Tuning a nanobody for a helical surface of Mini-ribonuclease 3

The chemical problem at this site was its mixed character: a mostly helical surface with leucine, methionine, phenylalanine and alanine alongside glutamates and an arginine. A binder had to cover the greasy parts while accommodating both kinds of charge. The target was Mini-ribonuclease 3 from a Clostridia bacterium, possibly just one domain of it, and the binder was a 122-residue nanobody.

Target sequence: MENKEINSLSPLVWAYLGDAVFELMVRAHLVRQGWQKLEDLHRQTTALVNAGAQADLLQSLHGFLSVDEEDLVRRGRNMKSQVPKNISMGEYRLSTGFEALLGYLYLSGKQERLAEIFAYLLEVRGHEK

Starting nanobody: QVQLQESGGGSVQAGGSLTLSCAASGYTESLLTYGWFRQAPGKENEGVAAILEIFGTLTYADSVKGRFTISRDNAKDTVYLRMNSLKPEDTAIYYCASARGGDLDPEKYDYWGQGTQVTVSS

This is the structural model for those sequences.
């Protein structure tokens, strides 16, 4: 997909795709780590992909993203949308910014950058224990 | 921390086959890319093959496409480079490398093995 075409999409469309991209990366990672029971896979996946977790993960990317990537996050955060019940406005906007970044990178073919970001987040999560 | 150790190098006649192994140890959870690189005498380090684990993407240098295969075993602790139809031009020290994310660009890789010599005689 050409950059001009990607840039013409709403940041909410980027986030729509980014939701699936992040879930794929989390699920693939957990399976590779040896998790086999479906109940455990669901629990571990949900712990990482919920809006609050994504908001925390986005905050962990401070200083790791390029200027252009920070702009993608900002554009996703700034979109007006209906906030689902049970989620704070702040968490929802941050999660939308996080997903917009990932969706844009995926549409742009930046698979190695997506992997680099995900690996960094795994490292930060591991250090917080 | 993270250590990579290559094995399986050696001497072979042109047209022959060799399989290199790379054993990874230490904290490897966030190593989502493994690559094979090679350096011939007097030449720069060049990317040969890479596997981006999270998406299952395989990348090959044009010079080895159809002849070399990168793979990883089910245990996720060993990466292989199966080299078929070897040519004298493939003679080099082969390095295993790993990174959070990467392709055939050696500057993107954080961890490197010591290298294993591959010599292909005509």
């Amino acid at each position: 997909m050409e950059n001009k075409e990607i840039n013409s999409l709403s940041p909410l469309v980027w986030a729509y795709l980014g939701d699936a991209v992040f879930e794929l990366m989390v699920r693939a990672h957990l399976v590779r780590q040896g998790w086999q029971k479906l109940e455990d896979l669901h629990r571990q996946t949900t712990a990482l992909v919920n809006a609050g977790a994504q908001a925390d993960l986005l905050q962990s990317l401070h200083g790791f993203l390029s200027v252009d990537e920070e702009d993608l996050v900002r554009r996703g955060r700034n979109m007006k949308s209906q906030v689902p019940k049970n989620i704070s406005m702040g968490e929802y906007r941050l999660s939308t910014g996080f997903e917009a970044l990932l969706g844009y990178l995926y549409l742009s073919g930046k698979q190695e950058r997506l992997a680099e970001i995900f690996a960094y987040l795994l490292e930060v999560r591991g250090h917080e224990k | 921390q993270v250590q990579l150790q290559e094995s399986g190098g050696g001497s072979v006649q042109a047209g022959g086959s060799l399989t290199l192994s790379c054993a990874a140890s230490g904290y490897t959870e966030s190593l989502l890319t493994y690559g094979w690189f090679r350096q011939a005498p007097g030449k720069e380090n060049e990317g040969v093959a890479a596997i981006l684990e999270i998406f299952g993407t395989l990348t090959y240098a044009d010079s080895v496409k159809g002849r070399f295969t990168i793979s990883r075993d089910n245990a996720k602790d060993t990466v292989y480079l199966r080299m078929n139809s070897l040519k004298p031009e493939d003679t080099a020290i082969y390095y295993c490398a790993s990174a959070r994310g990467g392709d055939l660009d050696p500057e993107k890789y954080d961890y490197w093995g010591q290298g294993t010599q591959v010599t292909v005689s005509s």

All structures and binding effects here were computed, so none should be taken as a laboratory result. Numbering runs sequentially along each chain, with no antibody scheme applied. A script chose the mutations, and each mutant was compared with the baseline, the best design up to that point.

1. With I54->W and G101->D, affinity was estimated to be far below that of the baseline, the starting nanobody. Binder I54, in CDR2, had nestled against target M25, A28, H29 and F118, while G101 in CDR3 only grazed target E112, A115 and E116. The mutant could not be placed reliably. Tryptophan may have been too bulky, or aspartate repelled by the glutamates. Both mutations were dropped.

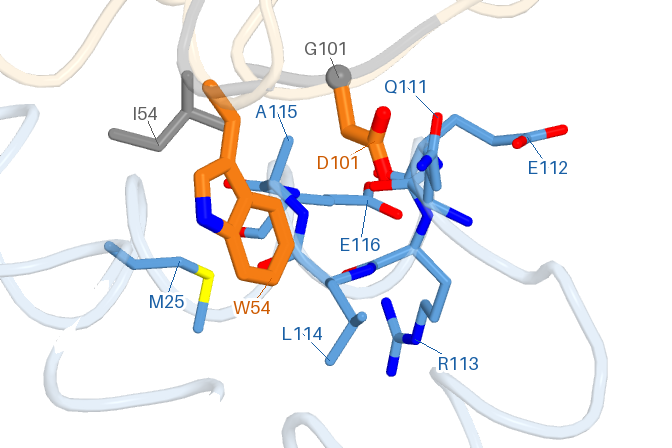
I54->W and G101->D overlaid on the earlier pose near target M25, E112 and E116, with old side chains gray, new ones orange and target residues blue. The close-ups each come from a single predicted structure, whose polar contacts are dashed; a bond that most other predictions lack is treated as absent in the text.

2. When F55->S and G56->A went into CDR2, predicted affinity fell sharply. Binder F55 had rested against target M25, Q111 and L114, and G56 had brushed target R32. No dependable binding mode emerged. Serine plausibly left a hydrophobic patch uncovered, though replacing glycine could also have strained the loop. The baseline stayed.

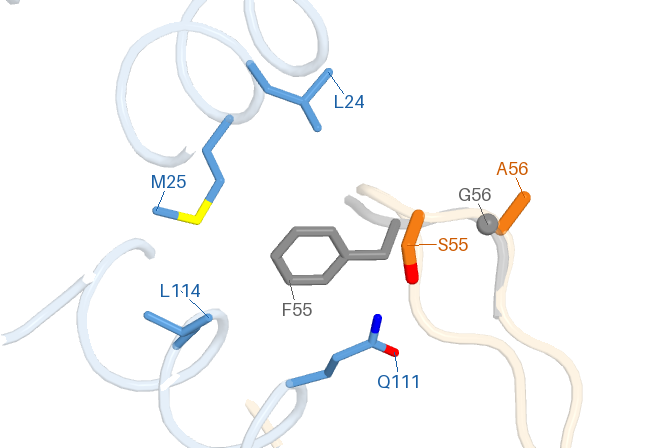
F55->S and G56->A overlaid on the earlier pose, with target L24, M25, Q111 and L114.

3. Once Y27->N and R100->S were made, the modelled interaction was badly undermined. Binder Y27, in CDR1, had hardly reached target L122, but R100 in CDR3 had lain along target E116 and A119 and formed a salt bridge with E123. The mutant's placement was uncertain. Serine offers neither arginine's reach nor its charge, making it the likelier culprit. Neither change was kept.

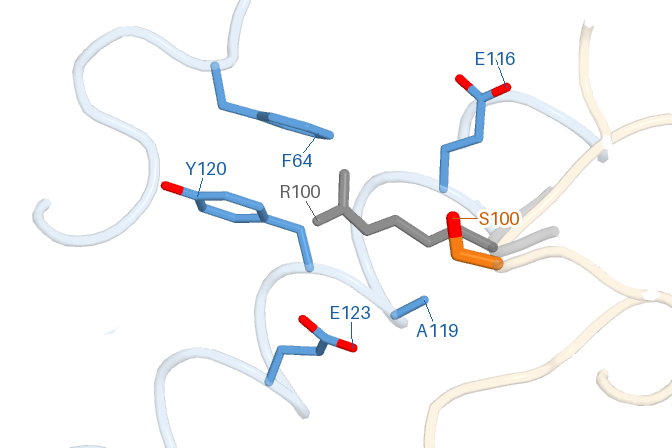
R100->S beside target E116, A119 and E123.

4. Y27->T with L32->W was worth a look, because it improved predicted binding. Binder L32, in CDR1, had touched target A115, F118 and A119. W32 kept these and added target H29, R32 and L122, while T27 made no lasting contact. The broad indole probably covered more surface, helped by the small alanines, although it was not tested alone.

Elsewhere, binder F55 gained target L24, and framework N74 met target R32 and hydrogen-bonded to its backbone. Binder E29 lost its hydrogen bond to target H29, L52 lost target A115, and I54 lost target A28. This mutant became the baseline.

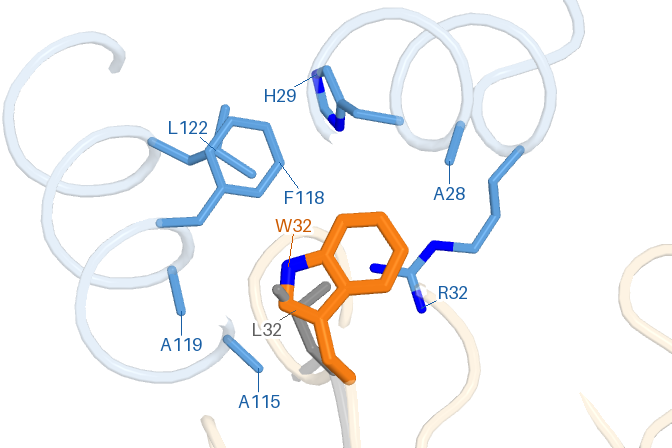
L32->W among target H29, R32, A115, F118, A119 and L122.

5. The affinity of the E29->F, G102->P mutant was estimated to be much lower than the baseline's. Binder E29, in CDR1, had touched target H29 and Q33 and made a backbone hydrogen bond with target R32, whereas G102 only skimmed target E112. With no trustworthy complex to inspect, either an aromatic ring at a polar edge or a proline stiffening CDR3 could have been responsible. Both were discarded.

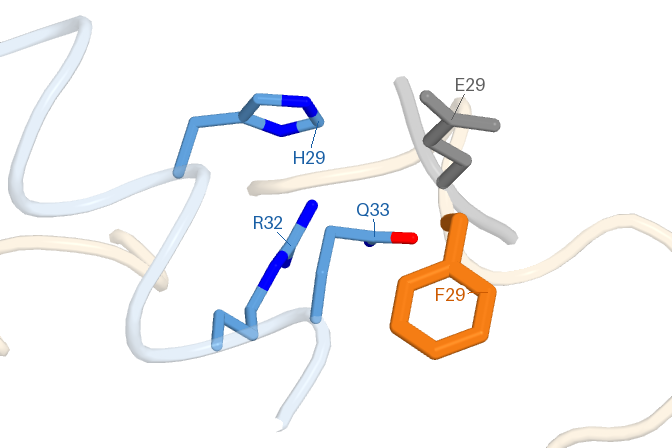
E29->F overlaid on the earlier pose near target H29, R32 and Q33.

6. Putting L52->I and I54->V into CDR2 caused a large drop in predicted affinity. Binder L52 had sat against target Q111 and E112, and I54 against target M25 and F118. The mutant had no well-defined position on the target. Both replacements stayed hydrophobic, which suggested that shape mattered: isoleucine moved a branch toward the backbone, and valine removed a carbon. The baseline was retained.

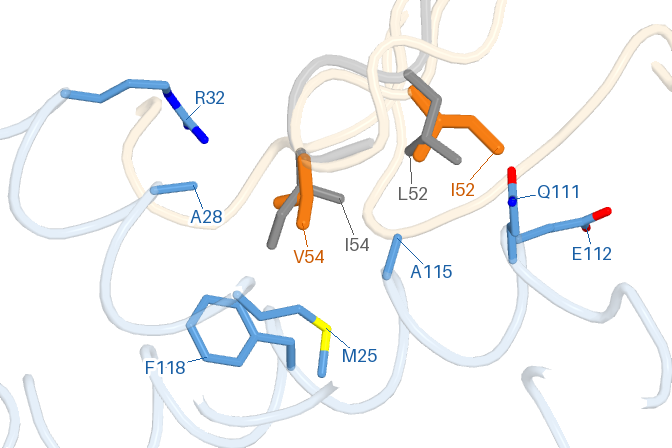
L52->I and I54->V with target M25, Q111, E112 and F118.

7. After T57->D and R100->K, the computed interaction was severely weakened. Binder T57, in CDR2, had hydrogen-bonded to target Q111, and R100 had paired with target E123. The mutant could not be positioned with confidence. Lysine kept the charge but lacked arginine's flat, multipoint hydrogen-bonding group, and aspartate may have disrupted the bond to Q111. The pair was rejected.

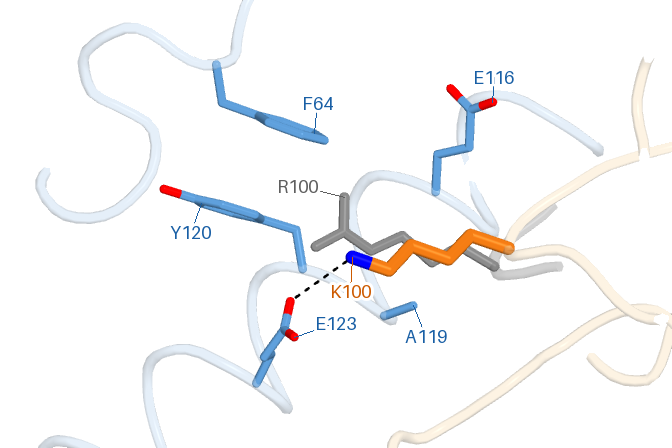
R100->K near target E116, A119 and E123.

8. S30->D with F55->Y deserved a look, since it greatly impaired predicted binding. Binder S30, in CDR1, had touched target A119 and hydrogen-bonded to E123, while F55 lay against target L24, M25, Q111 and L114. No convincing complex formed. Aspartate could have repelled E123, and tyrosine could have pushed a hydroxyl into largely nonpolar surroundings. Neither was carried forward.

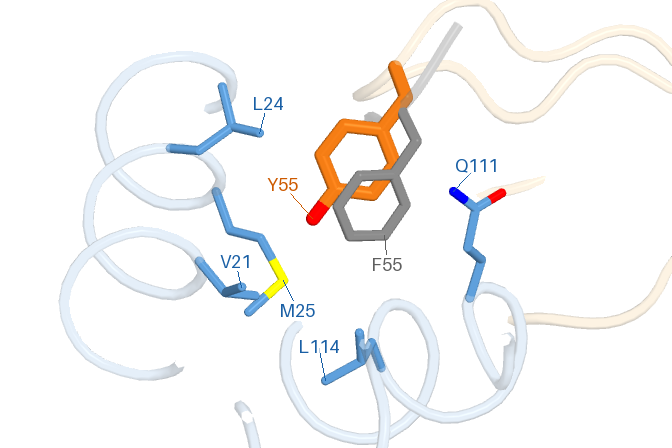
F55->Y overlaid on the earlier pose among target V21, L24, M25 and L114.

9. For T28->D with I54->L, estimated affinity came out far under the baseline's. Binder T28, in CDR1, had made only glancing contact with target R32, and I54 had leaned on target M25 and F118. The new arrangement was unresolved. An acid near arginine looked reasonable and leucine matched isoleucine in size, so the contacts offered no clear explanation. The baseline stood.

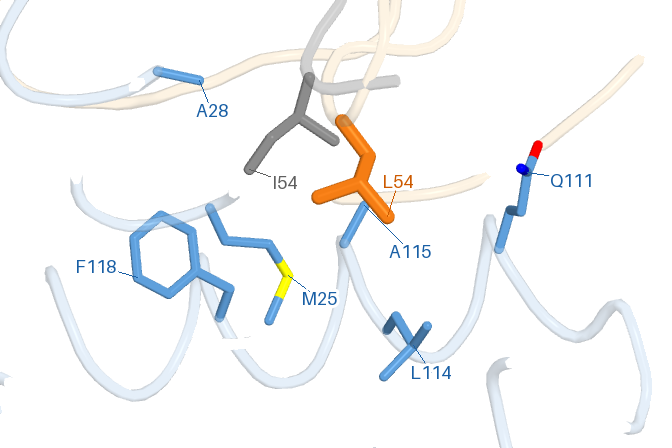
I54->L overlaid on the earlier pose near target M25, A115 and F118.

10. When F55->Y and R100->I were introduced, predicted affinity fell steeply. Binder F55 had covered the patch around target L24 and L114, and R100 had reached across target A119 to E123. The model found no reliable fit. Isoleucine could not form the salt bridge, and tyrosine again added polarity to a greasy spot, so either might have done the damage. Both were dropped.

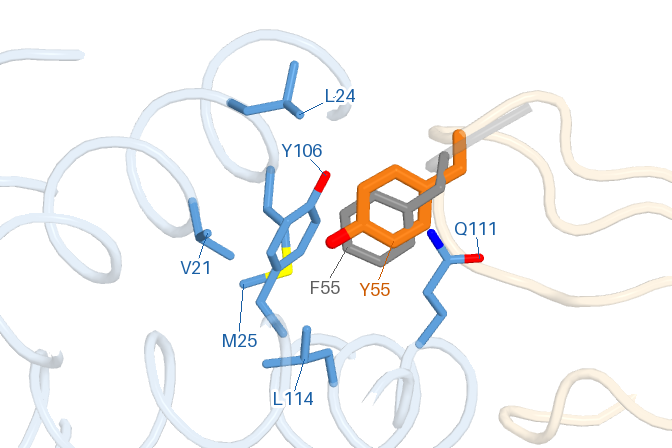
F55->Y overlaid on the earlier pose with target L24, M25, Y106 and L114.

11. Once L52->T and G102->A were in place, the modelled interaction was heavily eroded. Binder L52 had contacted target Q111 and E112, with G102 at the fringe of E112. Where the mutant sat was unclear. Threonine may have been too short to replace leucine, or CDR3 may have needed glycine's backbone freedom. The baseline was unchanged.

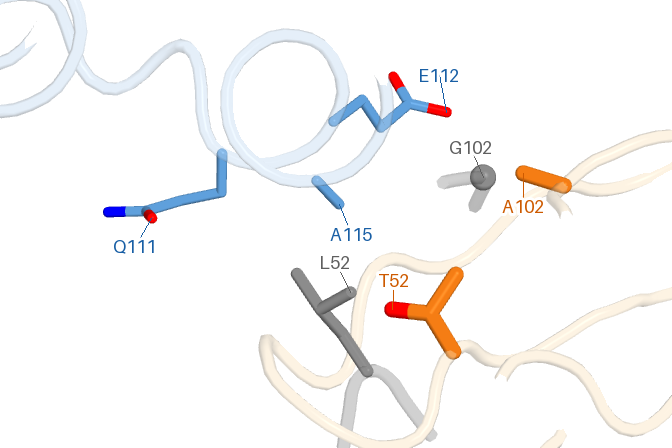
L52->T and G102->A near target Q111, E112 and A115.

12. E29->D with R100->Y merited attention, because it cut predicted binding drastically. Binder E29 had lain by target H29 and Q33, and R100 between target E116 and E123. No credible binding mode was found. Aspartate kept the charge at 29 but shortened the reach, while tyrosine removed a positive charge from an acidic neighborhood, probably the larger insult. Neither was adopted.

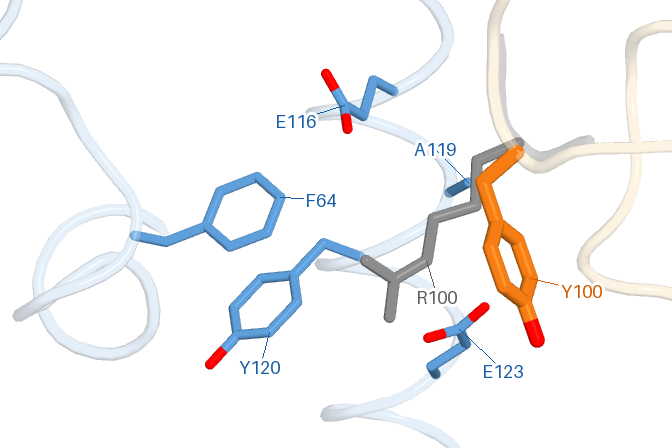
R100->Y overlaid on the earlier pose near target E116, Y120 and E123.

13. The S30->R, L52->V mutant's affinity was estimated to be far lower than the baseline's. Binder S30 had hydrogen-bonded to target E123, and L52 had rested on target Q111 and E112. The complex was too uncertain to read. Arginine suited E123 in charge but may not have fitted serine's space, and valine shortened the side chain at 52. Both were set aside.

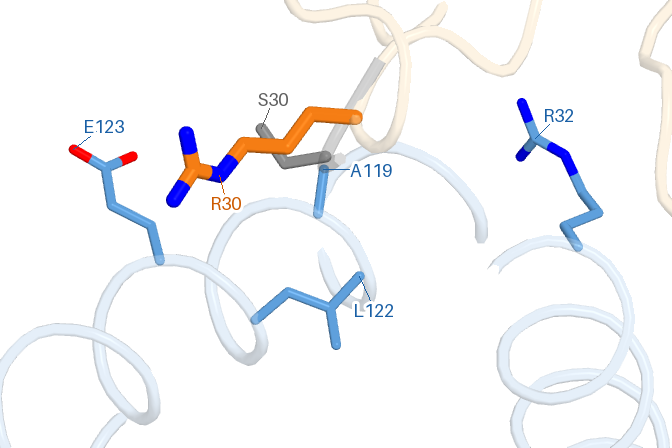
S30->R beside target R32, A119, L122 and E123.

14. With L52->I and D110->A in the binder, predicted affinity fell, a clear loss but not a collapse. I52 touched target Q111 and E112 as leucine had, and binder position 110, in CDR3, had no persistent target contact before or after. However, binder W32 lost target A115, and N74 lost its hydrogen bond to target R32. Either mutation might have shifted the loops indirectly. The baseline stayed.

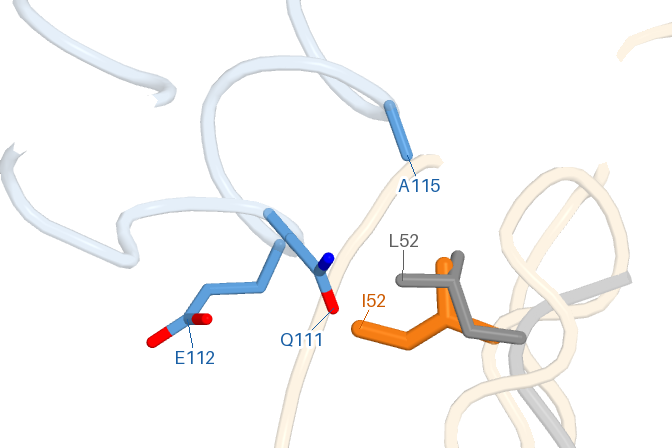
L52->I with target Q111, E112 and A115.

15. Once I54->M and D103->G were made, the modelled interaction was strengthened. Binder M54 kept target M25 and F118 and added A115. Its flexible, unbranched chain may have settled where tryptophan, valine and leucine could not. In CDR3, binder D103 had sat close to the like charge of target E112, whereas G103 made a backbone hydrogen bond with that glutamate, presumably relieving repulsion too.

The credit could not be divided between them. Although binder W32 lost target L122 and N74 lost its contacts with target R32, both mutations entered the new baseline.

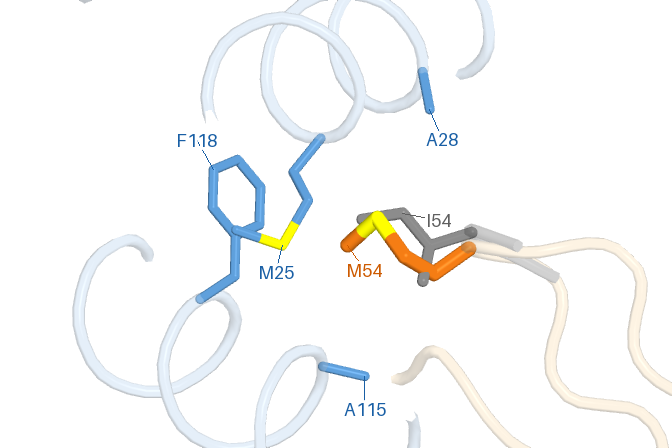
I54->M among target M25, A28, A115 and F118.

16. L52->M with R100->A was worth examining, because it sharply impaired predicted binding. Binder M52 kept target Q111 but lost E112. A100 kept target E116 but lost A119 and the salt bridge to E123. Binder W32 traded target A115 for A28, E29 lost its backbone hydrogen bond with target R32, and S30 no longer nestled against target E123. This suggested that R100 had helped seat the neighboring CDR1, though M52 may have contributed. Both were rejected.

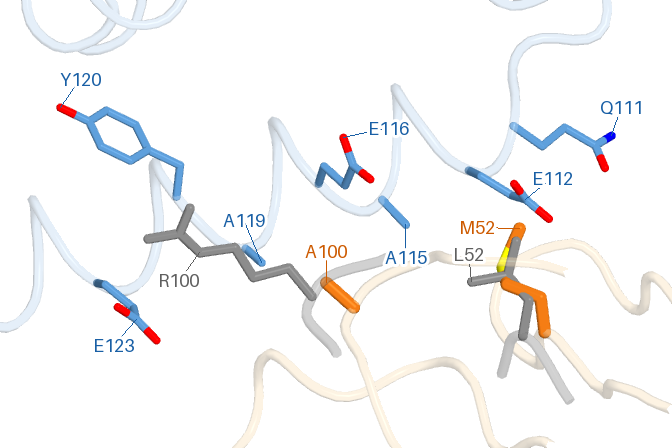
L52->M and R100->A with target Q111, E112, E116, A119 and E123.

17. For S30->H with R100->M, affinity was estimated to be far below the baseline's. Binder S30 and R100 had both engaged target A119 and E123, and the mutant had no dependable placement. Methionine offered length without charge and histidine was much bulkier than serine, so E123 may have lost both partners at once. Neither was kept.

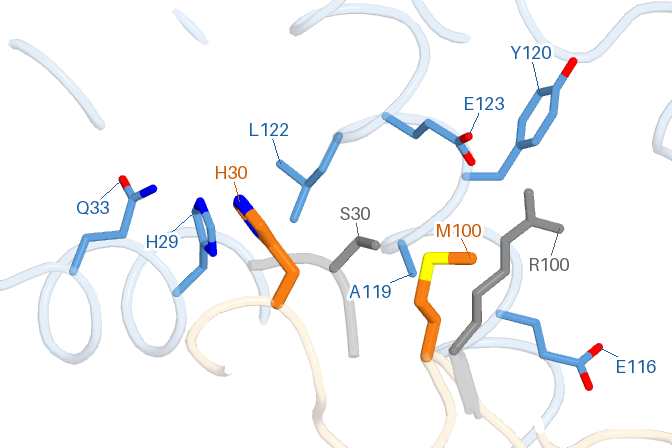
S30->H and R100->M near target E116, A119, L122 and E123.

18. When F55->Y and G103->N went in, predicted affinity dropped heavily. Binder F55 had lain against target L24, M25, Q111 and L114, and G103 had bonded through its backbone to target E112. No reliable complex emerged. A side chain at 103 might have disturbed that bond, but F55->Y had now accompanied large predicted losses with three different partners, which cast suspicion on its hydroxyl. The baseline held.

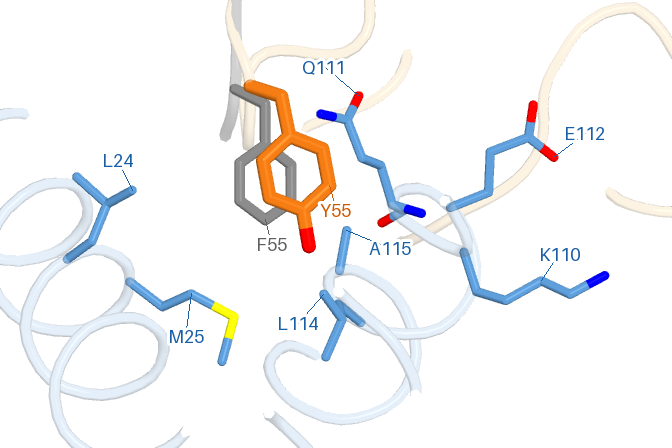
F55->Y overlaid on the earlier pose with target L24, M25, Q111 and L114.

The best design was mutant 15, carrying Y27->T, L32->W, I54->M and D103->G. Its predicted binding was far better than the starting nanobody's, and its interface was modelled with moderate confidence.

Final nanobody: QVQLQESGGGSVQAGGSLTLSCAASGTTESLWTYGWFRQAPGKENEGVAAILEMFGTLTYADSVKGRFTISRDNAKDTVYLRMNSLKPEDTAIYYCASARGGGLDPEKYDYWGQGTQVTVSS

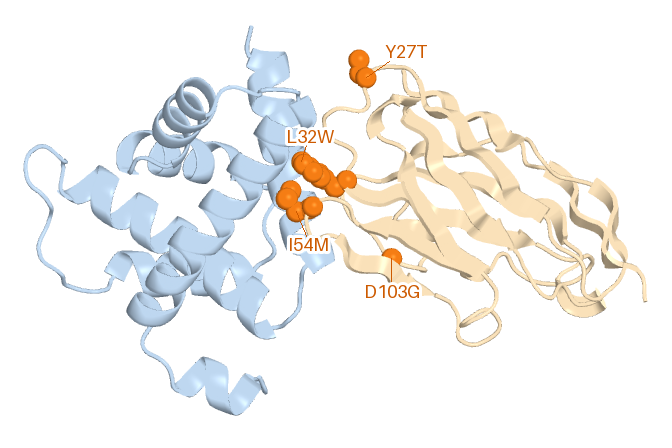
The final complex, with the target pale blue, the binder pale orange and side chains differing from the start as orange spheres.

As for what this target wanted, the predictions favored a hydrophobic center: a broad tryptophan at binder 32 over target H29, R32, A115 and F118, a flexible methionine at 54 against target M25, A115 and F118, and phenylalanine at 55 by target L24, M25 and L114. Leucine at binder 52 flanked them, against target Q111 and E112.

Around the rim, they favored binder R100 and the small hydroxyl of S30 for target E123, T57 for target Q111, and glycine at 103 for a backbone bond with target E112. Target R32 paired with binder E53, which was never varied, and made backbone hydrogen bonds with binder E29 and L31.

The predictions argued against replacing binder R100, even with lysine, against polar groups at 55 or substitutes for L52 and S30, and against acids facing the target's glutamates. Because every mutant carried two changes, these preferences remained inferences about individual positions.